# Minibinder mutations against a DUF3887 domain-containing protein

The target is a DUF3887 domain-containing protein from Actinomycetes.

Target sequence: MHRQVLEAQESLRAAVDRARAEGRTWQEIGDVLGTTRQAAFQRFGRPVDPRTGEPMAARILPGAGDKALDLLTHLAAARFDRVREDFDATMLRELDTRALASVWAVVVGNVGTFERFGDPVVHAAGEFTVVDVLMHFEAGQSTAQVSFRREGTVAGLFLRPA

Starting binder: MLSKELEKALDNFLKALDEVVSNDELSDKEFEKAFVKAKELLEKFAKQAKKEGKLFGGGEAQVNYAFQKMIDMTADEAKEFLLEMLNN

Backbone model:
Amino acid sequence: MHRQVLEAQESLRAAVDRARAEGRTWQEIGDVLGTTRQAAFQRFGRPVDPRTGEPMAARILPGAGDKALDLLTHLAAARFDRVREDFDATMLRELDTRALASVWAVVVGNVGTFERFGDPVVHAAGEFTVVDVLMHFEAGQSTAQVSFRREGTVAGLFLRPA
Amino acid sequence: MLSKELEKALDNFLKALDEVVSNDELSDKEFEKAFVKAKELLEKFAKQAKKEGKLFGGGEAQVNYAFQKMIDMTADEAKEFLLEMLNN
């Protein structure tokens, strides 16, 4: 069952790639798939990997849920240097230890002491594996979102307010 | 309430998203350009929101995730979605 679904998904991607090579528009592809043209373009309009020049394919990073929980455990323990260990270059520039401390302090200030994680929910979003983790605090909840590149580096961290 | 700067960035994005979602007359090339423009305007909104302390986080995936969620929304739905992401 699972192997057959994966094979069907790869066959669909190949068919879409062929249709694009033959000049079919995103609207035509969307119509065949029963989706909008923007949804078709989002799913199959592959960004090119700037290092290799090859199209990037969406897939789930193995173990992403556990990796996200490990990262968030470091965040909740204020081990910001550990949070940053697997950050990509953009993340390192945007979220230094001072920025992480400020974000965490605001969250704790709003909803109190961190208590426990909910179960991680893992899904693909374009080239990224995205993990949503419900975080339970003394006086509320927040959703943390951790996003990974295919090679396992962290490409996004977001805390949705409760 | 939103600052004038953030409200303008939000409005610019919502207009661009509406062009992607609603303009059936775009050529395939025009559509791809409009799609990219909408993503760039979302990035500008996110950057302004972070500058004002209303959005926590970072990284390229943050914008891509939000855009994926909004790609089939109406402008009103997308506005509500983005406002729910902001710190109040």

All structures and effects on binding are computed estimates, untested by experiment.

## p.Lys50Ile/p.Asp72Asn

According to the structural model, p.Lys50Ile/p.Asp72Asn leaves binding essentially unaffected. Binder position 50, in helix 2, gives up its salt bridge to target Glu94. Loop residue Asn72 keeps the hydrogen bond to target Thr36 but drops the one to Gln38. A new backbone bond from binder Phe56 to target Leu159 may compensate. The starting binder remains the working design.

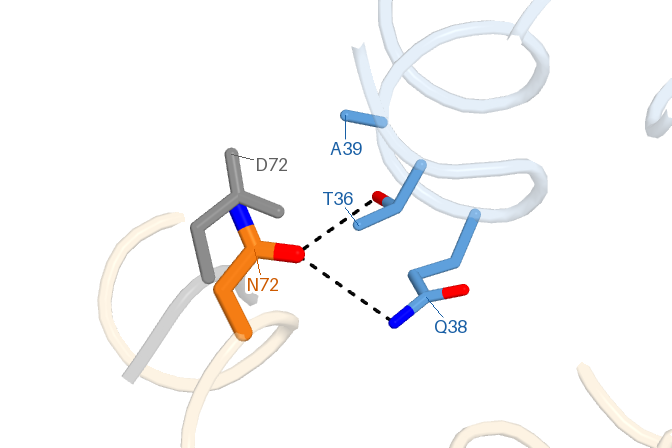
Binder p.Asp72Asn beside target Thr36, Gln38 and Ala39, with the old side chain gray, the new one orange and target residues blue. These views use one predicted model apiece and draw its polar contacts as dashes; some don't hold up in repeat predictions, and the text doesn't count them.

## p.Asp24Ile/p.Tyr65Arg

This pair leaves the binder's predicted hold looser than the working design's, and is dropped. Binder Asp24 only grazes target Arg37, whereas Tyr65, in helix 3, rests on target His123, Val130 and Gln145. A flexible, charged arginine may suit that strand surface poorly, but the candidate cannot be placed reliably.

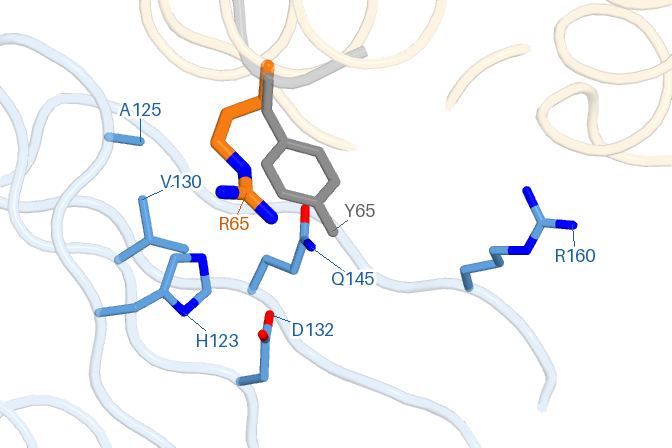
Binder p.Tyr65Arg among target His123, Val130 and Gln145.

## p.Leu41Ala/p.Glu52Asp/p.Gly57Pro/p.Gly58Ser

The thing to know about this set is that it strengthens the modeled interaction. Binder positions 41 and 52 make no lasting contact before or after. In helix 3, Pro57 settles against target Thr90, while Ser58 lacks the glycine's backbone bond to target Leu157.

The binder shifts: its Val36 and Glu40 reach target Pro50 and its Glu43 pairs with target Arg59, while its Lys50 and Phe56 lose their former partners. Replacing flexible glycines may favor this placement, though no mutation is isolated. This becomes the working design.

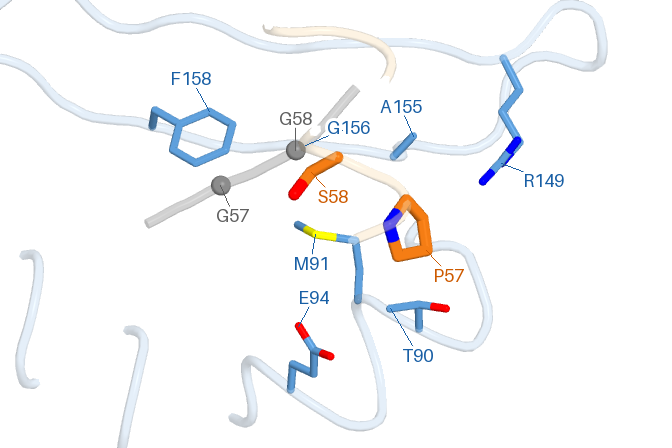
Binder p.Gly57Pro and p.Gly58Ser near target Thr90, Ala155 and Gly156.

## p.Phe31Gly/p.Lys44Leu

If these mutations were made, binding would probably be severely compromised. Binder Phe31, in helix 2, nestles among target Trp26, Arg37, Gln38 and Phe41, while Lys44 has no steady partner. Glycine removes the ring and tends to destabilize helices, making it the likelier cause. No dependable pose emerges, and the pair is discarded.

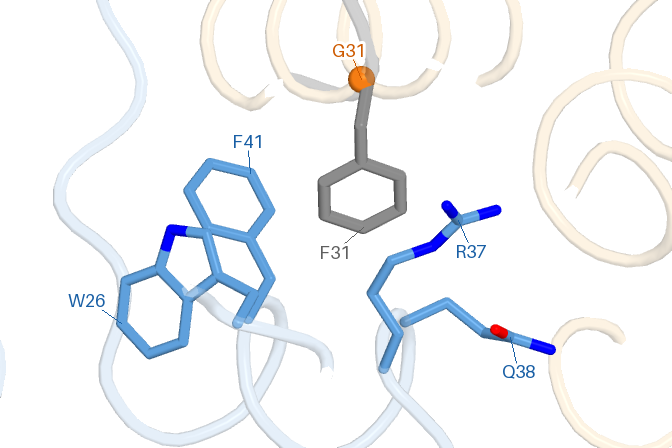
Binder p.Phe31Gly, laid onto the earlier pose, with target Trp26, Arg37, Gln38 and Phe41.

## p.Gly59Lys/p.Lys69Glu

The model has this pair sharply decreasing binding. Neither helix 3 position had a steady partner. Binder Lys59 now meets target Thr90 and forms a salt bridge with Glu94, while binder Glu69 only brushes target Arg160. Helix 2, however, loses its contacts with target Pro50 and Arg59, which may outweigh the new bridge. The working design stands.

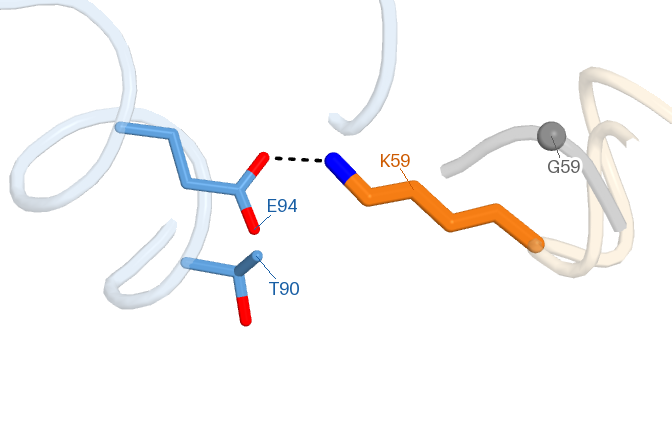
Binder p.Gly59Lys with target Thr90 and Glu94, the old binder laid onto the new pose.

## p.Lys39Asp/p.Lys50Val

These mutations leave the predicted hold tighter, and both are carried forward. Neither new helix 2 residue steadily touches the target. Binder Lys39's hydrogen bond to the backbone of target Ala124 disappears, but so does the proximity of binder Lys50 to target Arg149. Relief of that like-charge repulsion is a plausible explanation.

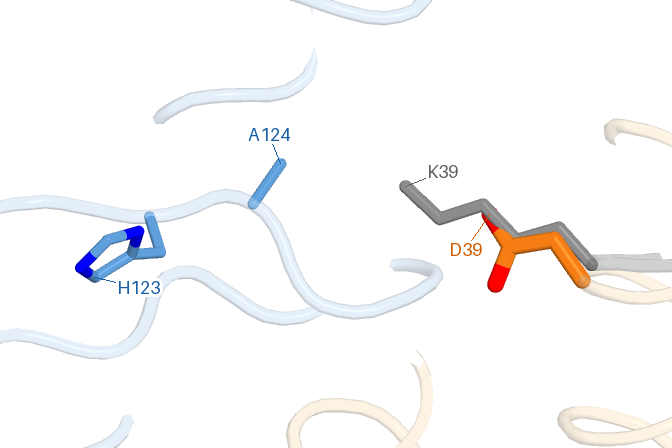
Binder p.Lys39Asp near target His123 and Ala124.

## p.Pro57Phe/p.Glu60Phe

The thing to know here is that the modeled interaction weakens greatly. Binder Pro57 lies against target Thr90, and binder Glu60 against target Phe128. Two bulky rings may crowd this end of helix 3, although the candidate's position is too uncertain to tell. Neither is kept.

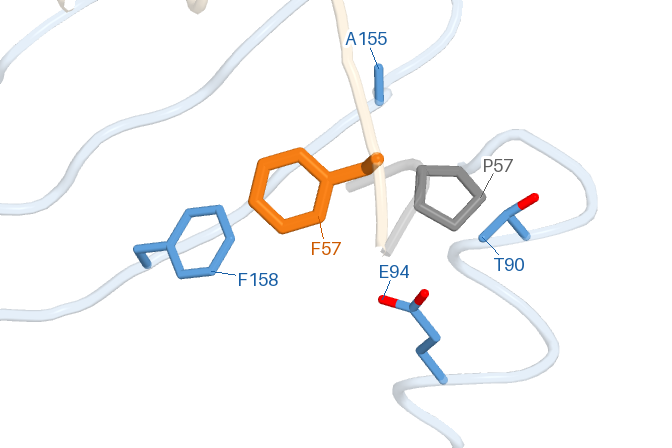
Binder p.Pro57Phe, laid onto the earlier pose, with target Thr90, Glu94 and Phe158.

## p.Phe56Lys/p.Gly59Lys

With these mutations, binding would probably be improved. Binder loop position 56 only skims target Glu94, before and after. Binder Lys59 now lies against target Phe158, where its long aliphatic stem can cover the ring, though binder Tyr65 loses some contacts. Lys59 also appeared in the much poorer candidate with Glu69, so its value seems to depend on context. Both mutations join the working design.

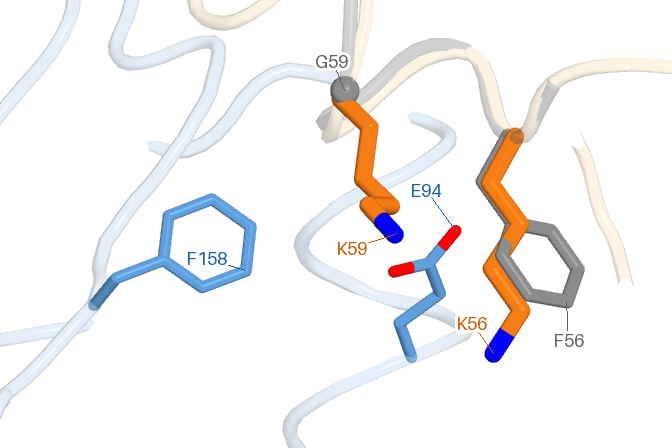
Binder p.Phe56Lys and p.Gly59Lys with target Glu94 and Phe158.

## p.Glu32Asp/p.Val36Ala/p.Glu60Pro/p.Tyr65Phe

According to the model, this set greatly decreases binding, so it is dropped. Binder Glu32 pairs with target Arg20 and hydrogen-bonds to Trp26, and aspartate has less reach. Binder Ala36 offers less surface to target Pro50, Pro60 may distort helix 3 beside target Phe128, and Phe65 lacks the hydroxyl for bonding to target Asp132. Without a trustworthy pose, any of these could be responsible.

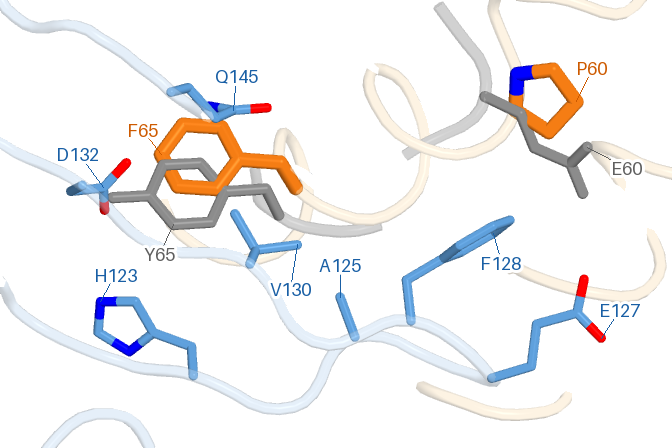
Binder p.Tyr65Phe and p.Glu60Pro with target His123, Phe128, Val130 and Asp132.

## p.Leu26Glu/p.Phe31Val/p.Glu43Tyr/p.Ala61Gln

This set leaves the predicted hold far looser and is not adopted. Binder Leu26 only grazes target Arg37. The other mutations shrink binder Phe31, remove the charge pairing binder Glu43 with target Arg59, and enlarge binder Ala61 against target Phe128. Crowding at position 61 is conceivable, but no reliable complex is available to separate the effects.

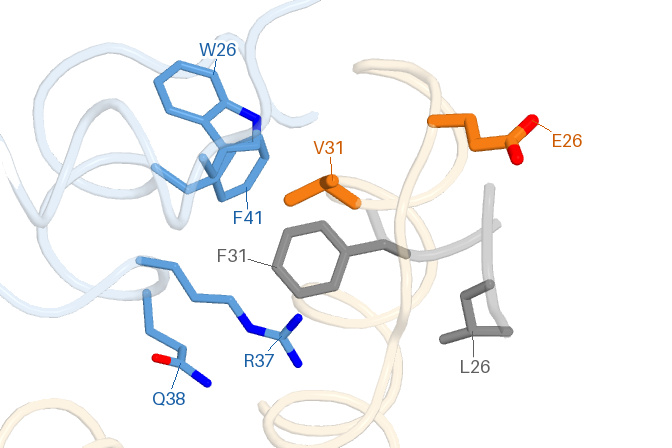
Binder p.Phe31Val and p.Leu26Glu with target Trp26, Arg37, Gln38 and Phe41.

## p.Glu32Phe/p.Lys47His

The thing to know about this pair is that it markedly weakens the computed interaction. Binder Phe32 touches target Phe41 and Pro47 but forfeits the glutamate's salt bridge to Arg20 and hydrogen bond to Trp26. Binder position 47 loses only a glancing contact with target Glu127. Nonpolar contact appears a poor substitute for the polar bonds at position 32, and the working design stays.

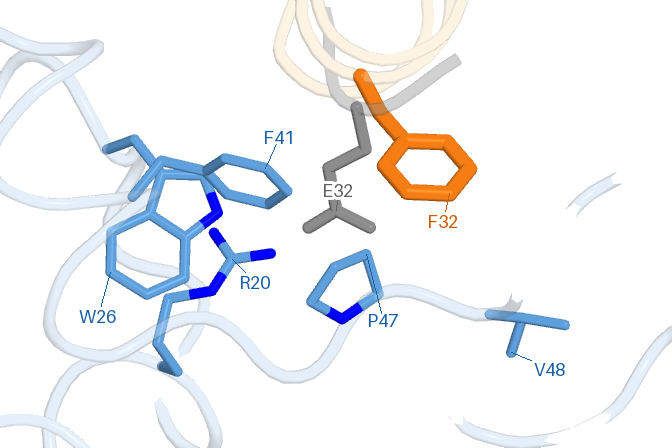
Binder p.Glu32Phe with target Arg20, Trp26, Phe41 and Pro47.

## p.Asn23Gln/p.Glu43His

If these mutations were made, binding would probably be about the same. Binder position 23 keeps its bond to target Arg37, which uses the binder's backbone. Binder His43 still touches target Gly126 but loses the Arg59 salt bridge, perhaps offset by new hydrogen bonds from binder Leu26, Asn64 and Tyr65. Neither mutation is retained.

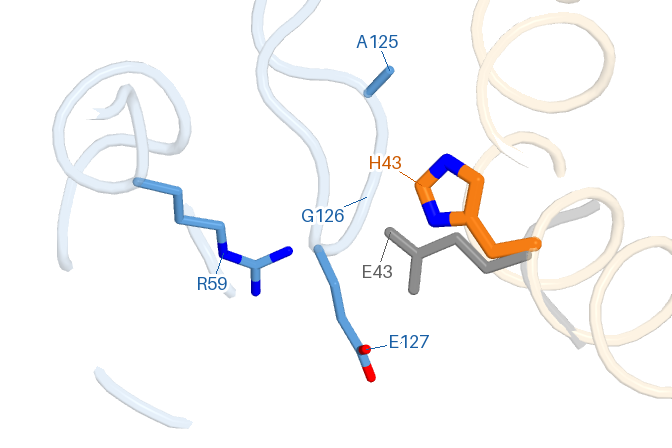
Binder p.Glu43His with target Arg59, Gly126 and Glu127.

## p.Phe35His/p.Glu60Gln

The model shows binding largely unaffected by this pair. Binder His35 preserves the ring's contacts with target Gln38, Phe41 and Gln42, adding a hydrogen bond to Gln42. Binder Gln60 rests on target Phe128 as glutamate did, suggesting that the charge is dispensable. The working design is unchanged.

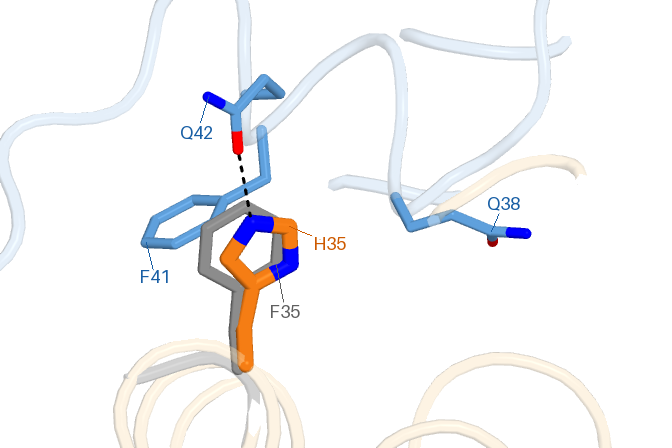
Binder p.Phe35His with target Gln38, Phe41 and Gln42.

## p.Glu40Lys/p.Ile71Lys

These mutations leave the predicted hold much as it was, and are set aside. Binder Lys40 turns a repulsion from target Asp49 into a salt bridge, but loses Pro50 and approaches the positive Arg59. Binder Lys71 keeps its backbone bond to target Gln38 and adds a hydrogen bond to Gln42. The gains and costs may cancel.

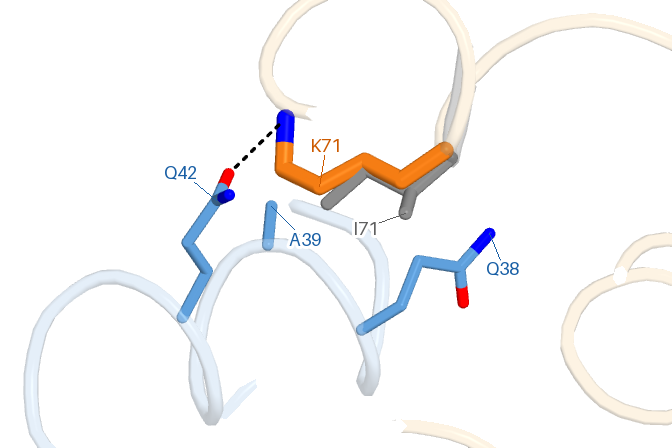
Binder p.Ile71Lys with target Gln38, Ala39 and Gln42.

## p.Asn23Gln/p.Pro57Gln/p.Lys59Leu/p.Gln68Leu

The thing to know about this set is that it scarcely alters the modeled interaction. Binder Gln23 retains the backbone bond to target Arg37, and binder Gln57 adds a hydrogen bond to target Thr90. Binder Leu59 covers target Phe158 as lysine did, consistent with a nonpolar contact. Binder Leu68 sits more firmly against target Gln42 and His123, without evident benefit. None is carried forward.

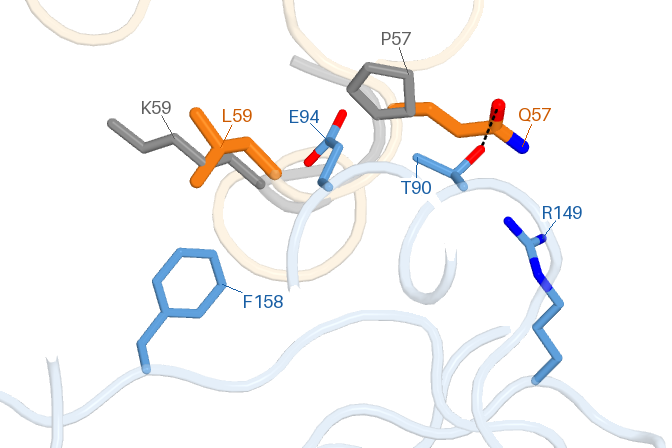
Binder p.Pro57Gln and p.Lys59Leu with target Thr90 and Phe158.

## p.Glu43Gln/p.Glu60Ile/p.Tyr65Trp/p.Ile71Val

With this set, binding would probably be compromised. Binder Ile60 still meets target Phe128, and binder Trp65 keeps the tyrosine's partners while adding target Gln145. Binder Gln43 loses the bridge to target Arg59, and the shorter Val71 no longer reaches target Gln42. Since the His43 candidate tolerated losing that bridge, it is unlikely to be the whole explanation. The set is dropped.

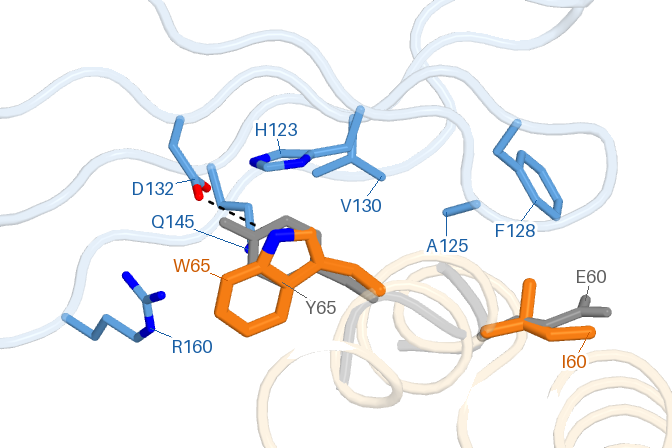
Binder p.Tyr65Trp and p.Glu60Ile with target His123, Phe128, Val130 and Asp132.

## p.Val20Leu/p.Phe31Val/p.Phe35Ser/p.Glu40Phe

According to the structural model, this set increases binding, and it becomes the working design. Binder Phe40 spreads across target Asp49, Pro50, Arg51 and Met56, ending the glutamate's repulsion from Asp49. Binder Leu20 keeps its contact with target Gln38. The smaller Val31 retains only target Arg37 and Gln38, and Ser35 only Phe41.

Binder Asp24 and Leu26 gain backbone bonds to target Arg37, perhaps because the smaller side chains let the loop settle. Phe40 is an appealing explanation but is not isolated. Val31's presence here shows that the aromatic ring is not always required.

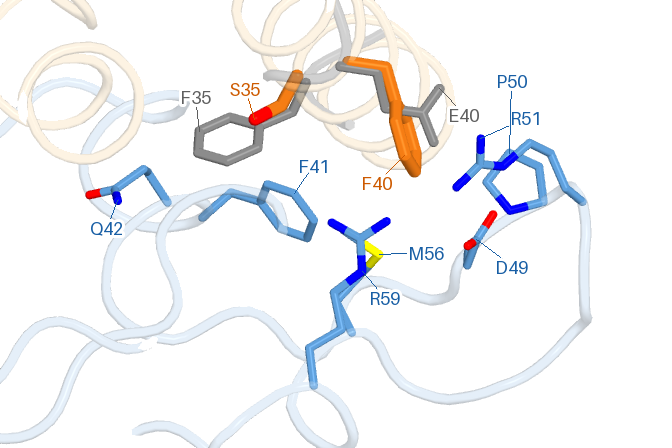
Binder p.Glu40Phe and p.Phe35Ser with target Phe41, Asp49, Pro50, Arg51 and Met56.

## p.Leu26Arg/p.Lys56Leu/p.Pro57Gln/p.Gln62His

These mutations leave the predicted hold far looser and are discarded. Binder Arg26 keeps its backbone bond to target Arg37, Leu56 leans on target Glu94, and Gln57 again bonds to target Thr90. Binder His62 retains target Gln145 but loses Phe158. Elsewhere, hydrogen bonds from binder Asn23, Ile71 and Asp72 to target Arg37, Gln38 and Thr36 vanish. Those losses may explain the decline, though which mutation causes them is unclear.

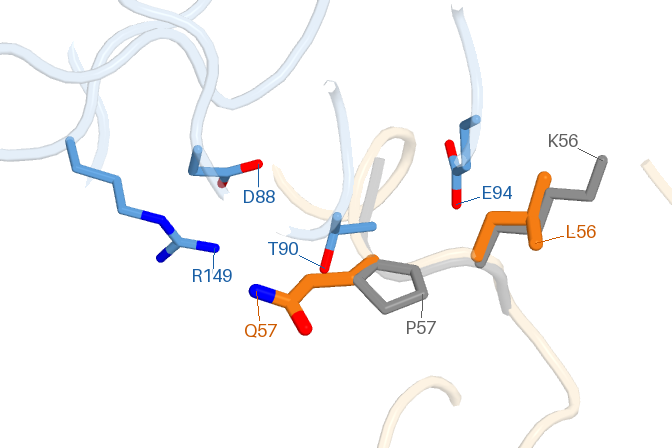
Binder p.Pro57Gln and p.Lys56Leu with target Thr90 and Glu94.

## The resulting design

The best design overall comes from the p.Val20Leu/p.Phe31Val/p.Phe35Ser/p.Glu40Phe candidate. Its interface is modeled with confidence, and it is predicted to bind far better than the starting binder.

Final binder: MLSKELEKALDNFLKALDELVSNDELSDKEVEKASVKADFALEKFAKQAVKDGKLKPSKEAQVNYAFQKMIDMTADEAKEFLLEMLNN

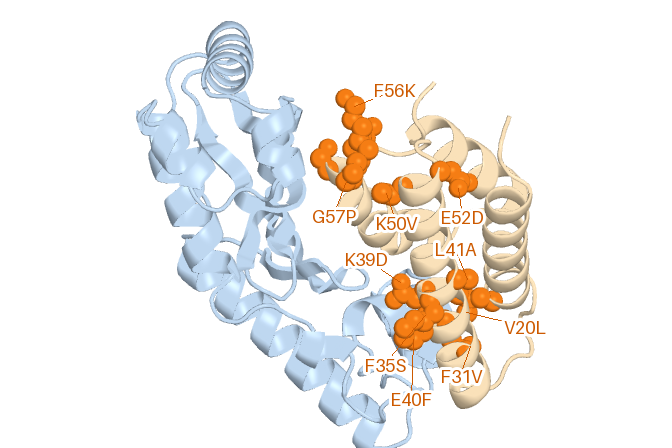
The final complex, with the target pale blue, the binder pale orange and side chains that differ from the start as orange spheres.

## What the target wants from a binder

Along helix 2, the predictions favor acidic binder residues at 28 and 32 facing target Arg20 and Trp26, and nonpolar Val36 and Phe40 over the target's Pro50 loop. Smaller side chains at 31 and 35 suffice in that setting. Around target Thr36, Arg37 and Gln38, they favor preserving hydrogen bonds from the binder's backbone at 23, 24, 26 and 71 and from Asp72.

Along helix 3, they favor proline or glutamine at 57 by target Thr90, an aliphatic stretch at 59 over Phe158, and small Ala61 against Phe128. Binder Gln62 bonds to target Gln145, while Tyr65 supplies a ring for His123 and Val130 and a hydroxyl for Asp132.

The predictions argue against a positive charge at 50, glycine at 31, replacing Glu32 or Tyr65, paired aromatics at 57 and 60, and proline at 60. These cautions come from combined mutations, so each remains an inference. A new local contact is also no assurance of better predicted binding when contacts elsewhere are lost.